The binder covers a largely helical surface of the CdiI immunity protein domain-containing protein from Pseudomonadota. Many acidic side chains lie here, alongside exposed hydrophobic residues and a few basic ones.

Target sequence: MVNKILTDIDSEISKPGFFDFFTGLDSDDVLDKRDAASFDDLWMQSFNDVDGLALSADDKNFLDSIREKVFKLSFRASGNSDIAGRVSDDIELISKSMLAGKSDSWPIKVLWDIYKKGGFPC

Starting nanobody: QVQLVESGGGLVQAGGSLRLSCAASGFTVSGYMMNWFRRAPGKEREFVAAISSIGGRPFYTDSVQGRFTISRDHAKNTVSLQMNSLRPEDTAVYYCAAEATRRGRRKKYWGQGTRVTVSA

Predicted starting complex, target first:
Amino acid sequence: MVNKILTDIDSEISKPGFFDFFTGLDSDDVLDKRDAASFDDLWMQSFNDVDGLALSADDKNFLDSIREKVFKLSFRASGNSDIAGRVSDDIELISKSMLAGKSDSWPIKVLWDIYKKGGFPC
Amino acid sequence: QVQLVESGGGLVQAGGSLRLSCAASGFTVSGYMMNWFRRAPGKEREFVAAISSIGGRPFYTDSVQGRFTISRDHAKNTVSLQMNSLRPEDTAVYYCAAEATRRGRRKKYWGQGTRVTVSA
């Protein structure tokens, strides 16, 4: 049984046009902003906070499929594999943060909420 | 100096396998998104596979999913592409590329390529 948190995330990222905001976006500019210490340090701290989270085999396999789906979708939209890798890593961090009960944490407020509004977090 | 050197290309029969290797110098592969691209005769360069800098997660274009495996060897500072069940349409020059780290300057590095020919 796959956790509803994951199936809900999959439903959101699968909506037509979810990544359309990449049209006209300067990939190098947004990647530079992501690399700034103020952003990247919080991202890494959040990742480390949930890195030890135990996932069931079903949840792990489903999360892997979501990561692959968002990579392909965001690569198609952005033309940039570095962007696509960041999106996939973001979705994993968001997913683990919600599964760990941290729905008010930085990854939700700064990453997930921005994606849902049609933007790239940076 | 940053350098990427591909090896392992060659002529192989359809259904066969090849393992490409990309040796990196001047940086540590674990800090980069490492990619394989290919350019078939008369076509544009296309994405084949990537391995993320965080978590070491692989990604593949649809046409190679389930047949190709990207991997990273930290000790040898290499990235590899295991290509199984090869088809004539996989014929191309394969390029290794490194993309900027999340914490580094934006830089994209390319190897010179290694040729793969898949005969019917």

All structures and outcomes here are computed, and none comes from measurement. Numbering runs sequentially along each chain, without an antibody scheme. Each variant edits the current lead, the best binder so far, and its edits are kept only if it takes over.

## Variant 1: position 106

Does R to K at position 106, in CDR3, make a better binder than the starting design?

Prediction: No, they are on par, so the start remains the current lead. Arginine forms salt bridges with target D28 and D82. Lysine pairs with target D32 instead, and binder R105 picks up target D35, which may compensate.

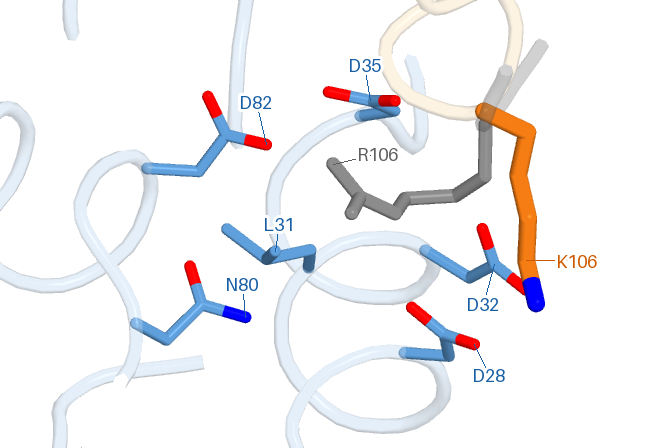
R to K at position 106, with the old side chain gray, the new one orange and target residues, including D28, D32 and D82, blue. In every panel, a dashed line is a polar contact in that particular model; the text goes by what most predictions agree on, which may be fewer bonds.

## Variant 2: position 33

Is binding preserved, improved or reduced following M to T at position 33, in CDR1?

Prediction: Reduced. Methionine rests against target S81 and G85. Threonine may be too short to do likewise, but the variant cannot be placed reliably.

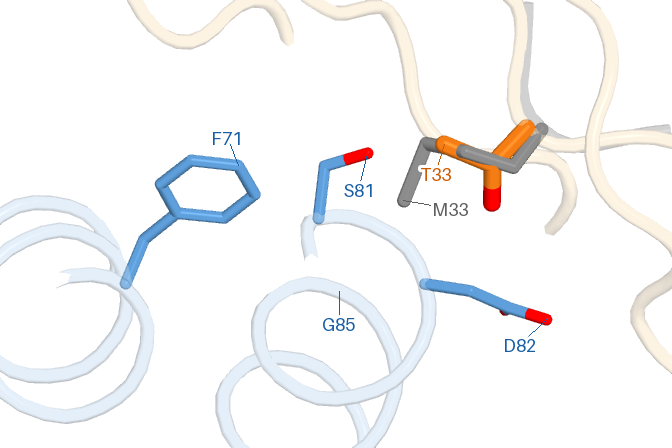
M to T at position 33, near target S81 and G85.

## Variant 3: position 103

Might R to N at position 103, in CDR3, weaken binding?

Prediction: Yes, poorer binding is expected. Arginine lies against target M44. Its length or charge may matter, though asparagine's placement is too uncertain to tell.

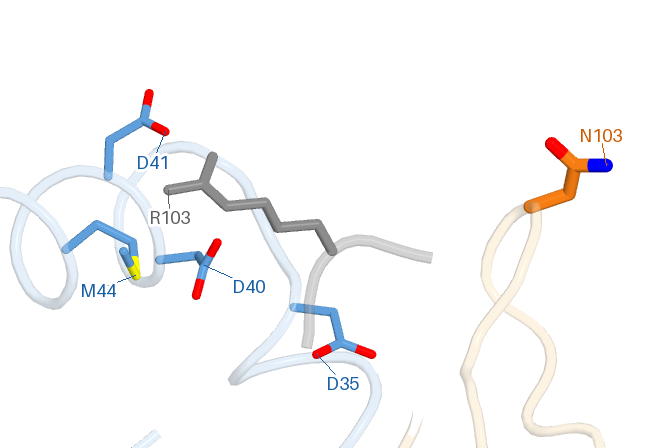
R to N at position 103, overlaid on the earlier pose near target D40 and M44.

## Variant 4: position 57

Does R to V at position 57, in CDR2, improve on the current lead?

Prediction: Yes, by far, and this becomes the current lead. Arginine pairs with target D64 and E92 but brings its positive charge close to target R67. Valine still touches R67, while binder I54 gains a backbone hydrogen bond to it. Relieving the repulsion plausibly outweighs the lost salt bridges.

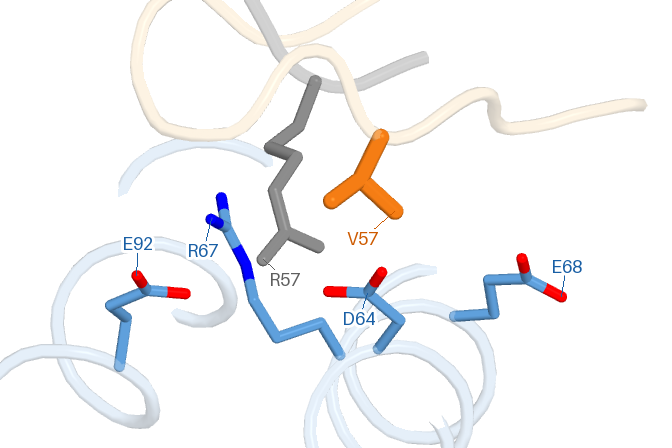
R to V at position 57, near target D64, R67 and E92.

## Variant 5: positions 52, 55, 99

How does binding fare after S to W at position 52, G to D at 55 and E to Y at 99?

Prediction: It is greatly reduced. The small binder residues S52 and G55 only graze the target, while E99 pairs with target R86. Crowding or the loss of that pair could be responsible, but no dependable structure emerges.

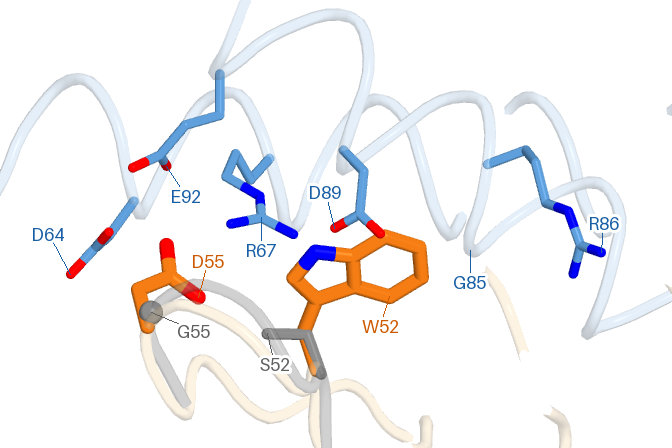
S to W at position 52 and G to D at 55, overlaid on the earlier pose near target R67 and D89.

## Variant 6: positions 54, 55, 59

Might I to V at position 54, G to I at 55 and F to Y at 59 give a poorer binder?

Prediction: Yes, a far poorer one. Contacts with target D89 and E92 pass from binder position 54 to the new I55. Tyrosine adds hydrogen bonds to target R67 and S88, but binder E99 loses its salt bridge. The rearranged CDR2 may fit less well.

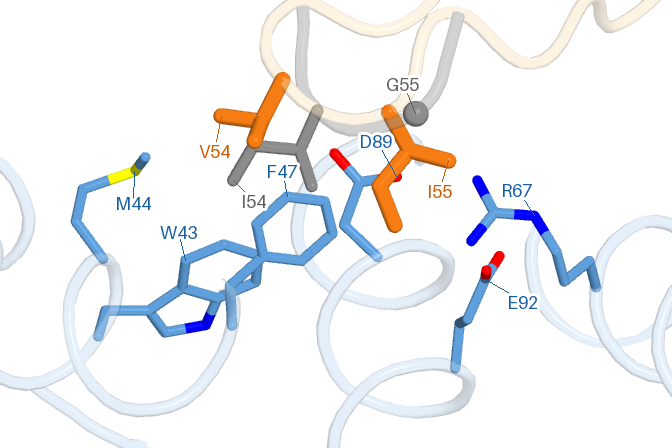
I to V at position 54 and G to I at 55, near target F47 and E92, with the old binder overlaid on the new pose.

## Variant 7: positions 54, 55, 58

Is the binder better with I to Q at position 54, G to E at 55 and P to E at 58?

Prediction: No, it is much poorer, and its position on the target is uncertain. Binder I54 nestles against target W43, F47, D89 and E92. A polar replacement and added negative charge may suit this aromatic, acidic patch badly.

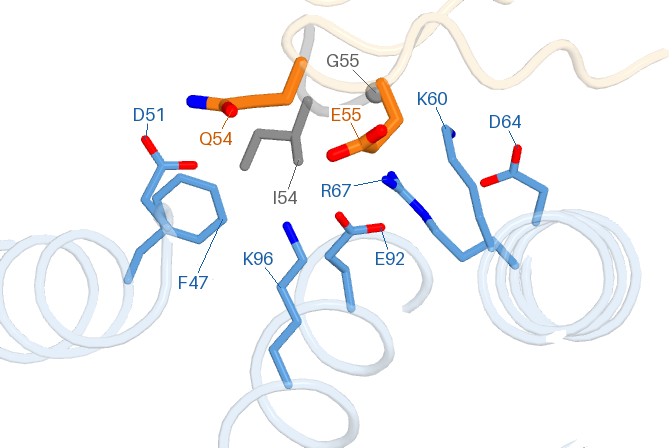
I to Q at position 54 and G to E at 55, overlaid on the earlier pose near target F47 and E92.

## Variant 8: positions 54, 55, 58

Is binding preserved, improved or reduced by I to H at position 54, G to Y at 55 and P to D at 58?

Prediction: Reduced. Histidine keeps isoleucine's contact with target W43, tyrosine spreads across target F47, L93 and their neighbours, and aspartate finds no stable partner. These contacts do not explain the decline.

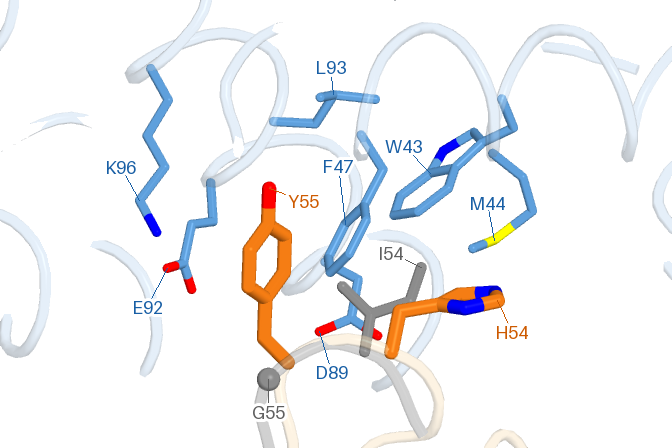
I to H at position 54 and G to Y at 55, near target W43 and F47, with the old binder overlaid on the new pose.

## Variant 9: position 106

Might R to W at position 106 weaken binding?

Prediction: Yes, severely. In the current lead, this arginine pairs with target D32 and D35. Tryptophan touches target L31 and D82 but cannot form salt bridges. Since lysine was tolerated earlier, positive charge probably matters here.

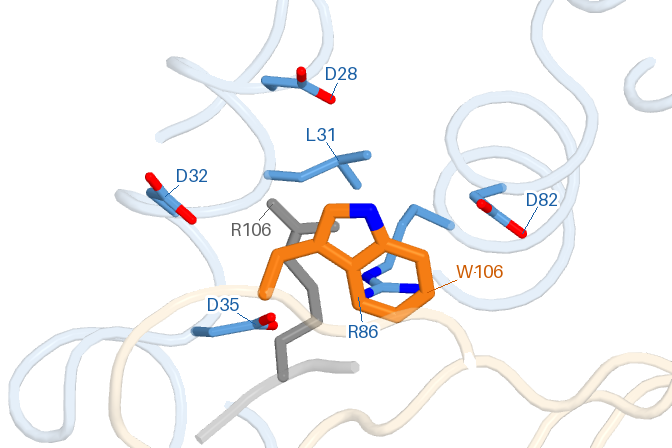
R to W at position 106, near target L31, D32 and D35.

## Variant 10: position 58

Does P to R at position 58, in CDR2, make a better binder?

Prediction: Yes, and it becomes the current lead. Both residues merely brush target E68, so direct contacts offer no explanation. Longer-range attraction or a freer backbone might contribute.

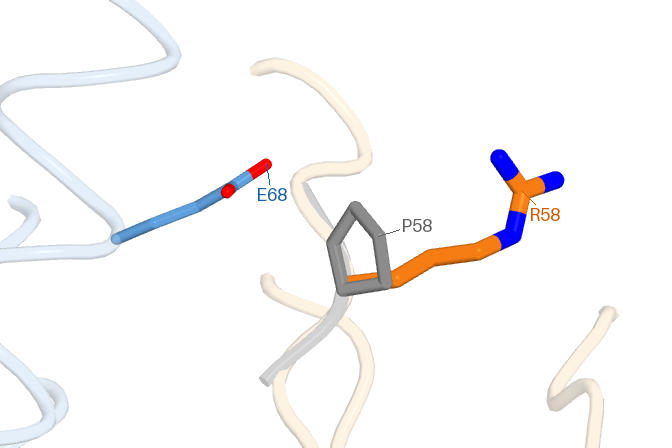
P to R at position 58, near target E68.

## Variant 11: positions 99, 105, 107

What happens to binding with E to F at position 99, R to G at 105 and K to R at 107?

Prediction: It improves, and all three CDR3 edits join the current lead. Phenylalanine gives up the salt bridge to target R86 but meets target D82 without glutamate's like charge. Arginine at 107 reaches target L31 and pairs with D32 and D35, where lysine had no lasting contact. Position 105 stays unengaged. The edits' separate contributions are unresolved.

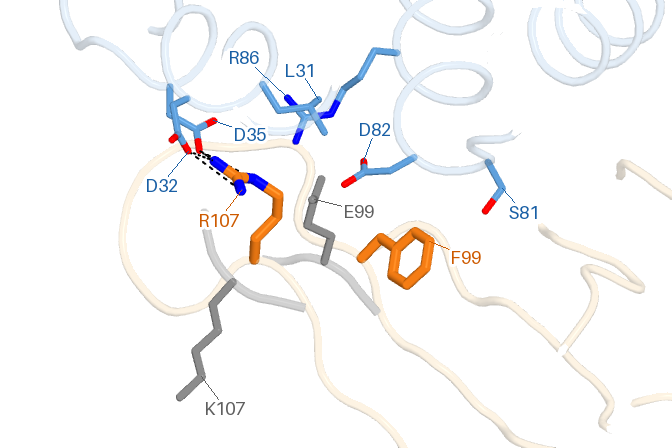
K to R at position 107 and E to F at 99, near target D32, D35 and D82.

## Variant 12: positions 57, 103, 107

Might V to L at position 57, R to Y at 103 and R to N at 107 lower affinity?

Prediction: Yes, poorer binding is expected. Leucine keeps contact with target R67, and tyrosine lies against target M44. The arginines' salt bridges to target D41, D32 and D35 disappear, a likely cost.

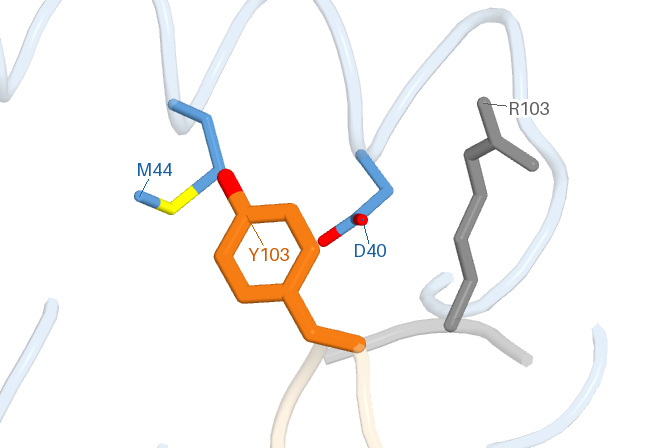
R to Y at position 103, near target D40 and M44, with the old binder overlaid on the new pose.

## Variant 13: position 99

Does F to L at position 99 beat the current lead?

Prediction: No, it is a poorer binder. Leucine still touches target D82, but binder A100 loses its backbone hydrogen bond to target R86, and binder K108 leaves D82. The aromatic ring may help position the loop.

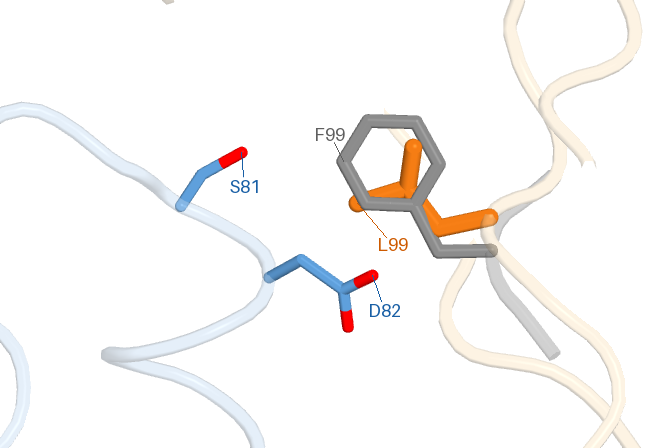
F to L at position 99, near target S81 and D82.

## Variant 14: position 58

Is binding preserved, improved or reduced following R to P at position 58?

Prediction: Reduced, in agreement with variant 10. Contact with target E68 stays marginal, but binder Y60 loses its backbone hydrogen bond to target K72, suggesting an indirect effect.

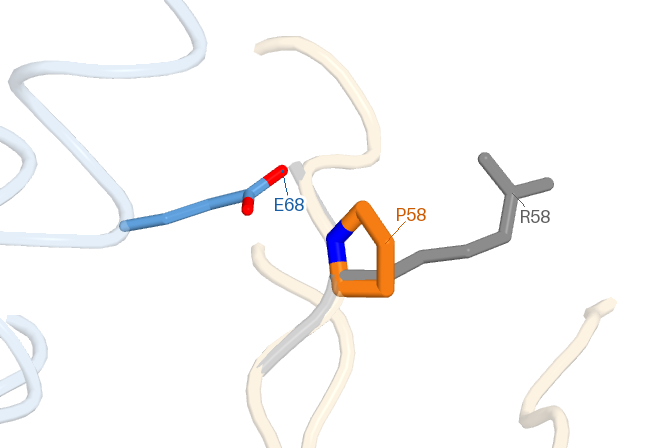
R to P at position 58, near target E68.

## Variant 15: positions 58, 100, 101

Might R to P at position 58, A to G at 100 and T to S at 101 weaken binding?

Prediction: Yes, it should be weaker. Glycine loses alanine's backbone hydrogen bond to target R86, and position 101 skims the surface either way. Proline alone is already unfavorable, so the other edits cannot be judged.

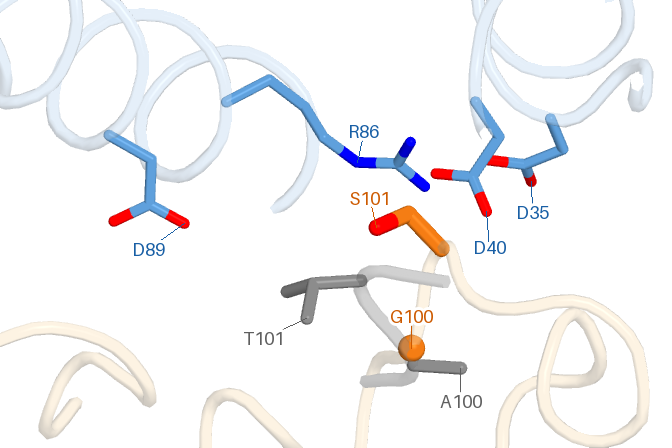
T to S at position 101 and A to G at 100, near target D40 and R86.

## Variant 16: positions 57, 102, 103

Is the binder better with V to N at position 57, R to N at 102 and R to S at 103?

Prediction: No, it is poorer. Binder N57 adds hydrogen bonds to target D64 and R67, but the arginines' salt bridges to target D40 and D41 vanish. Short, neutral side chains probably serve that acidic patch less well.

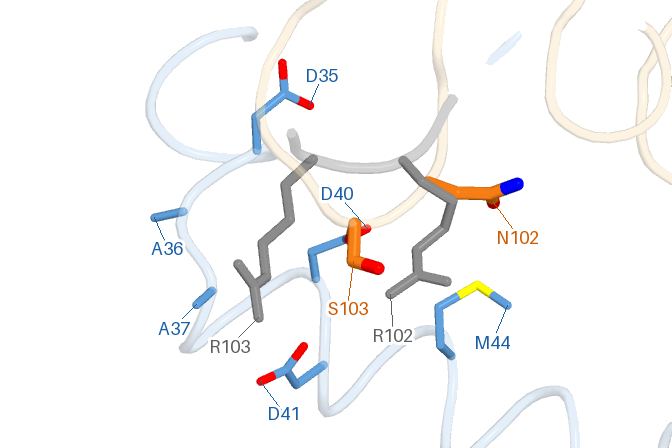
R to S at position 103 and R to N at 102, near target D40, D41 and M44.

## What the predictions favor

The best design is variant 11, predicted to bind far better than the start. It carries the new residues V57, R58, F99, G105 and R107.

Final sequence: QVQLVESGGGLVQAGGSLRLSCAASGFTVSGYMMNWFRRAPGKEREFVAAISSIGGVRFYTDSVQGRFTISRDHAKNTVSLQMNSLRPEDTAVYYCAAFATRRGGRRKYWGQGTRVTVSA

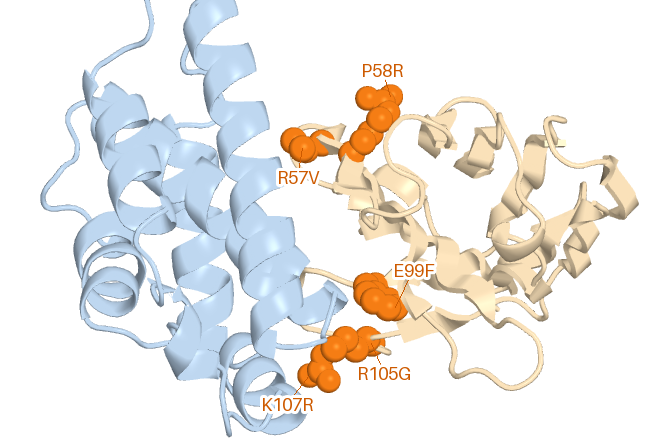
The final complex, with the target pale blue, the binder pale orange and side chains that differ from the start as orange spheres.

In CDR3, the predictions favor long, positive side chains: binder R102 and R103 facing target D40 and D41, R107 facing target D32 and D35, and a basic residue at 106. At 99, beside target D82, phenylalanine is preferred to leucine.

Elsewhere they favor hydrophobic contact, with binder M33 against target G85, I54 against target W43 and F47, and a compact V57 beside target R67. Binder F47 and F59 cover target F71, though neither is tested alone. Arginine is preferred at 58 despite little direct contact.

The predictions argue against arginine at 57, proline at 58, threonine at 33 and neutral replacements for the CDR3 arginines that touch the target. Glycine is the safer choice at 55, although every replacement there comes with other edits.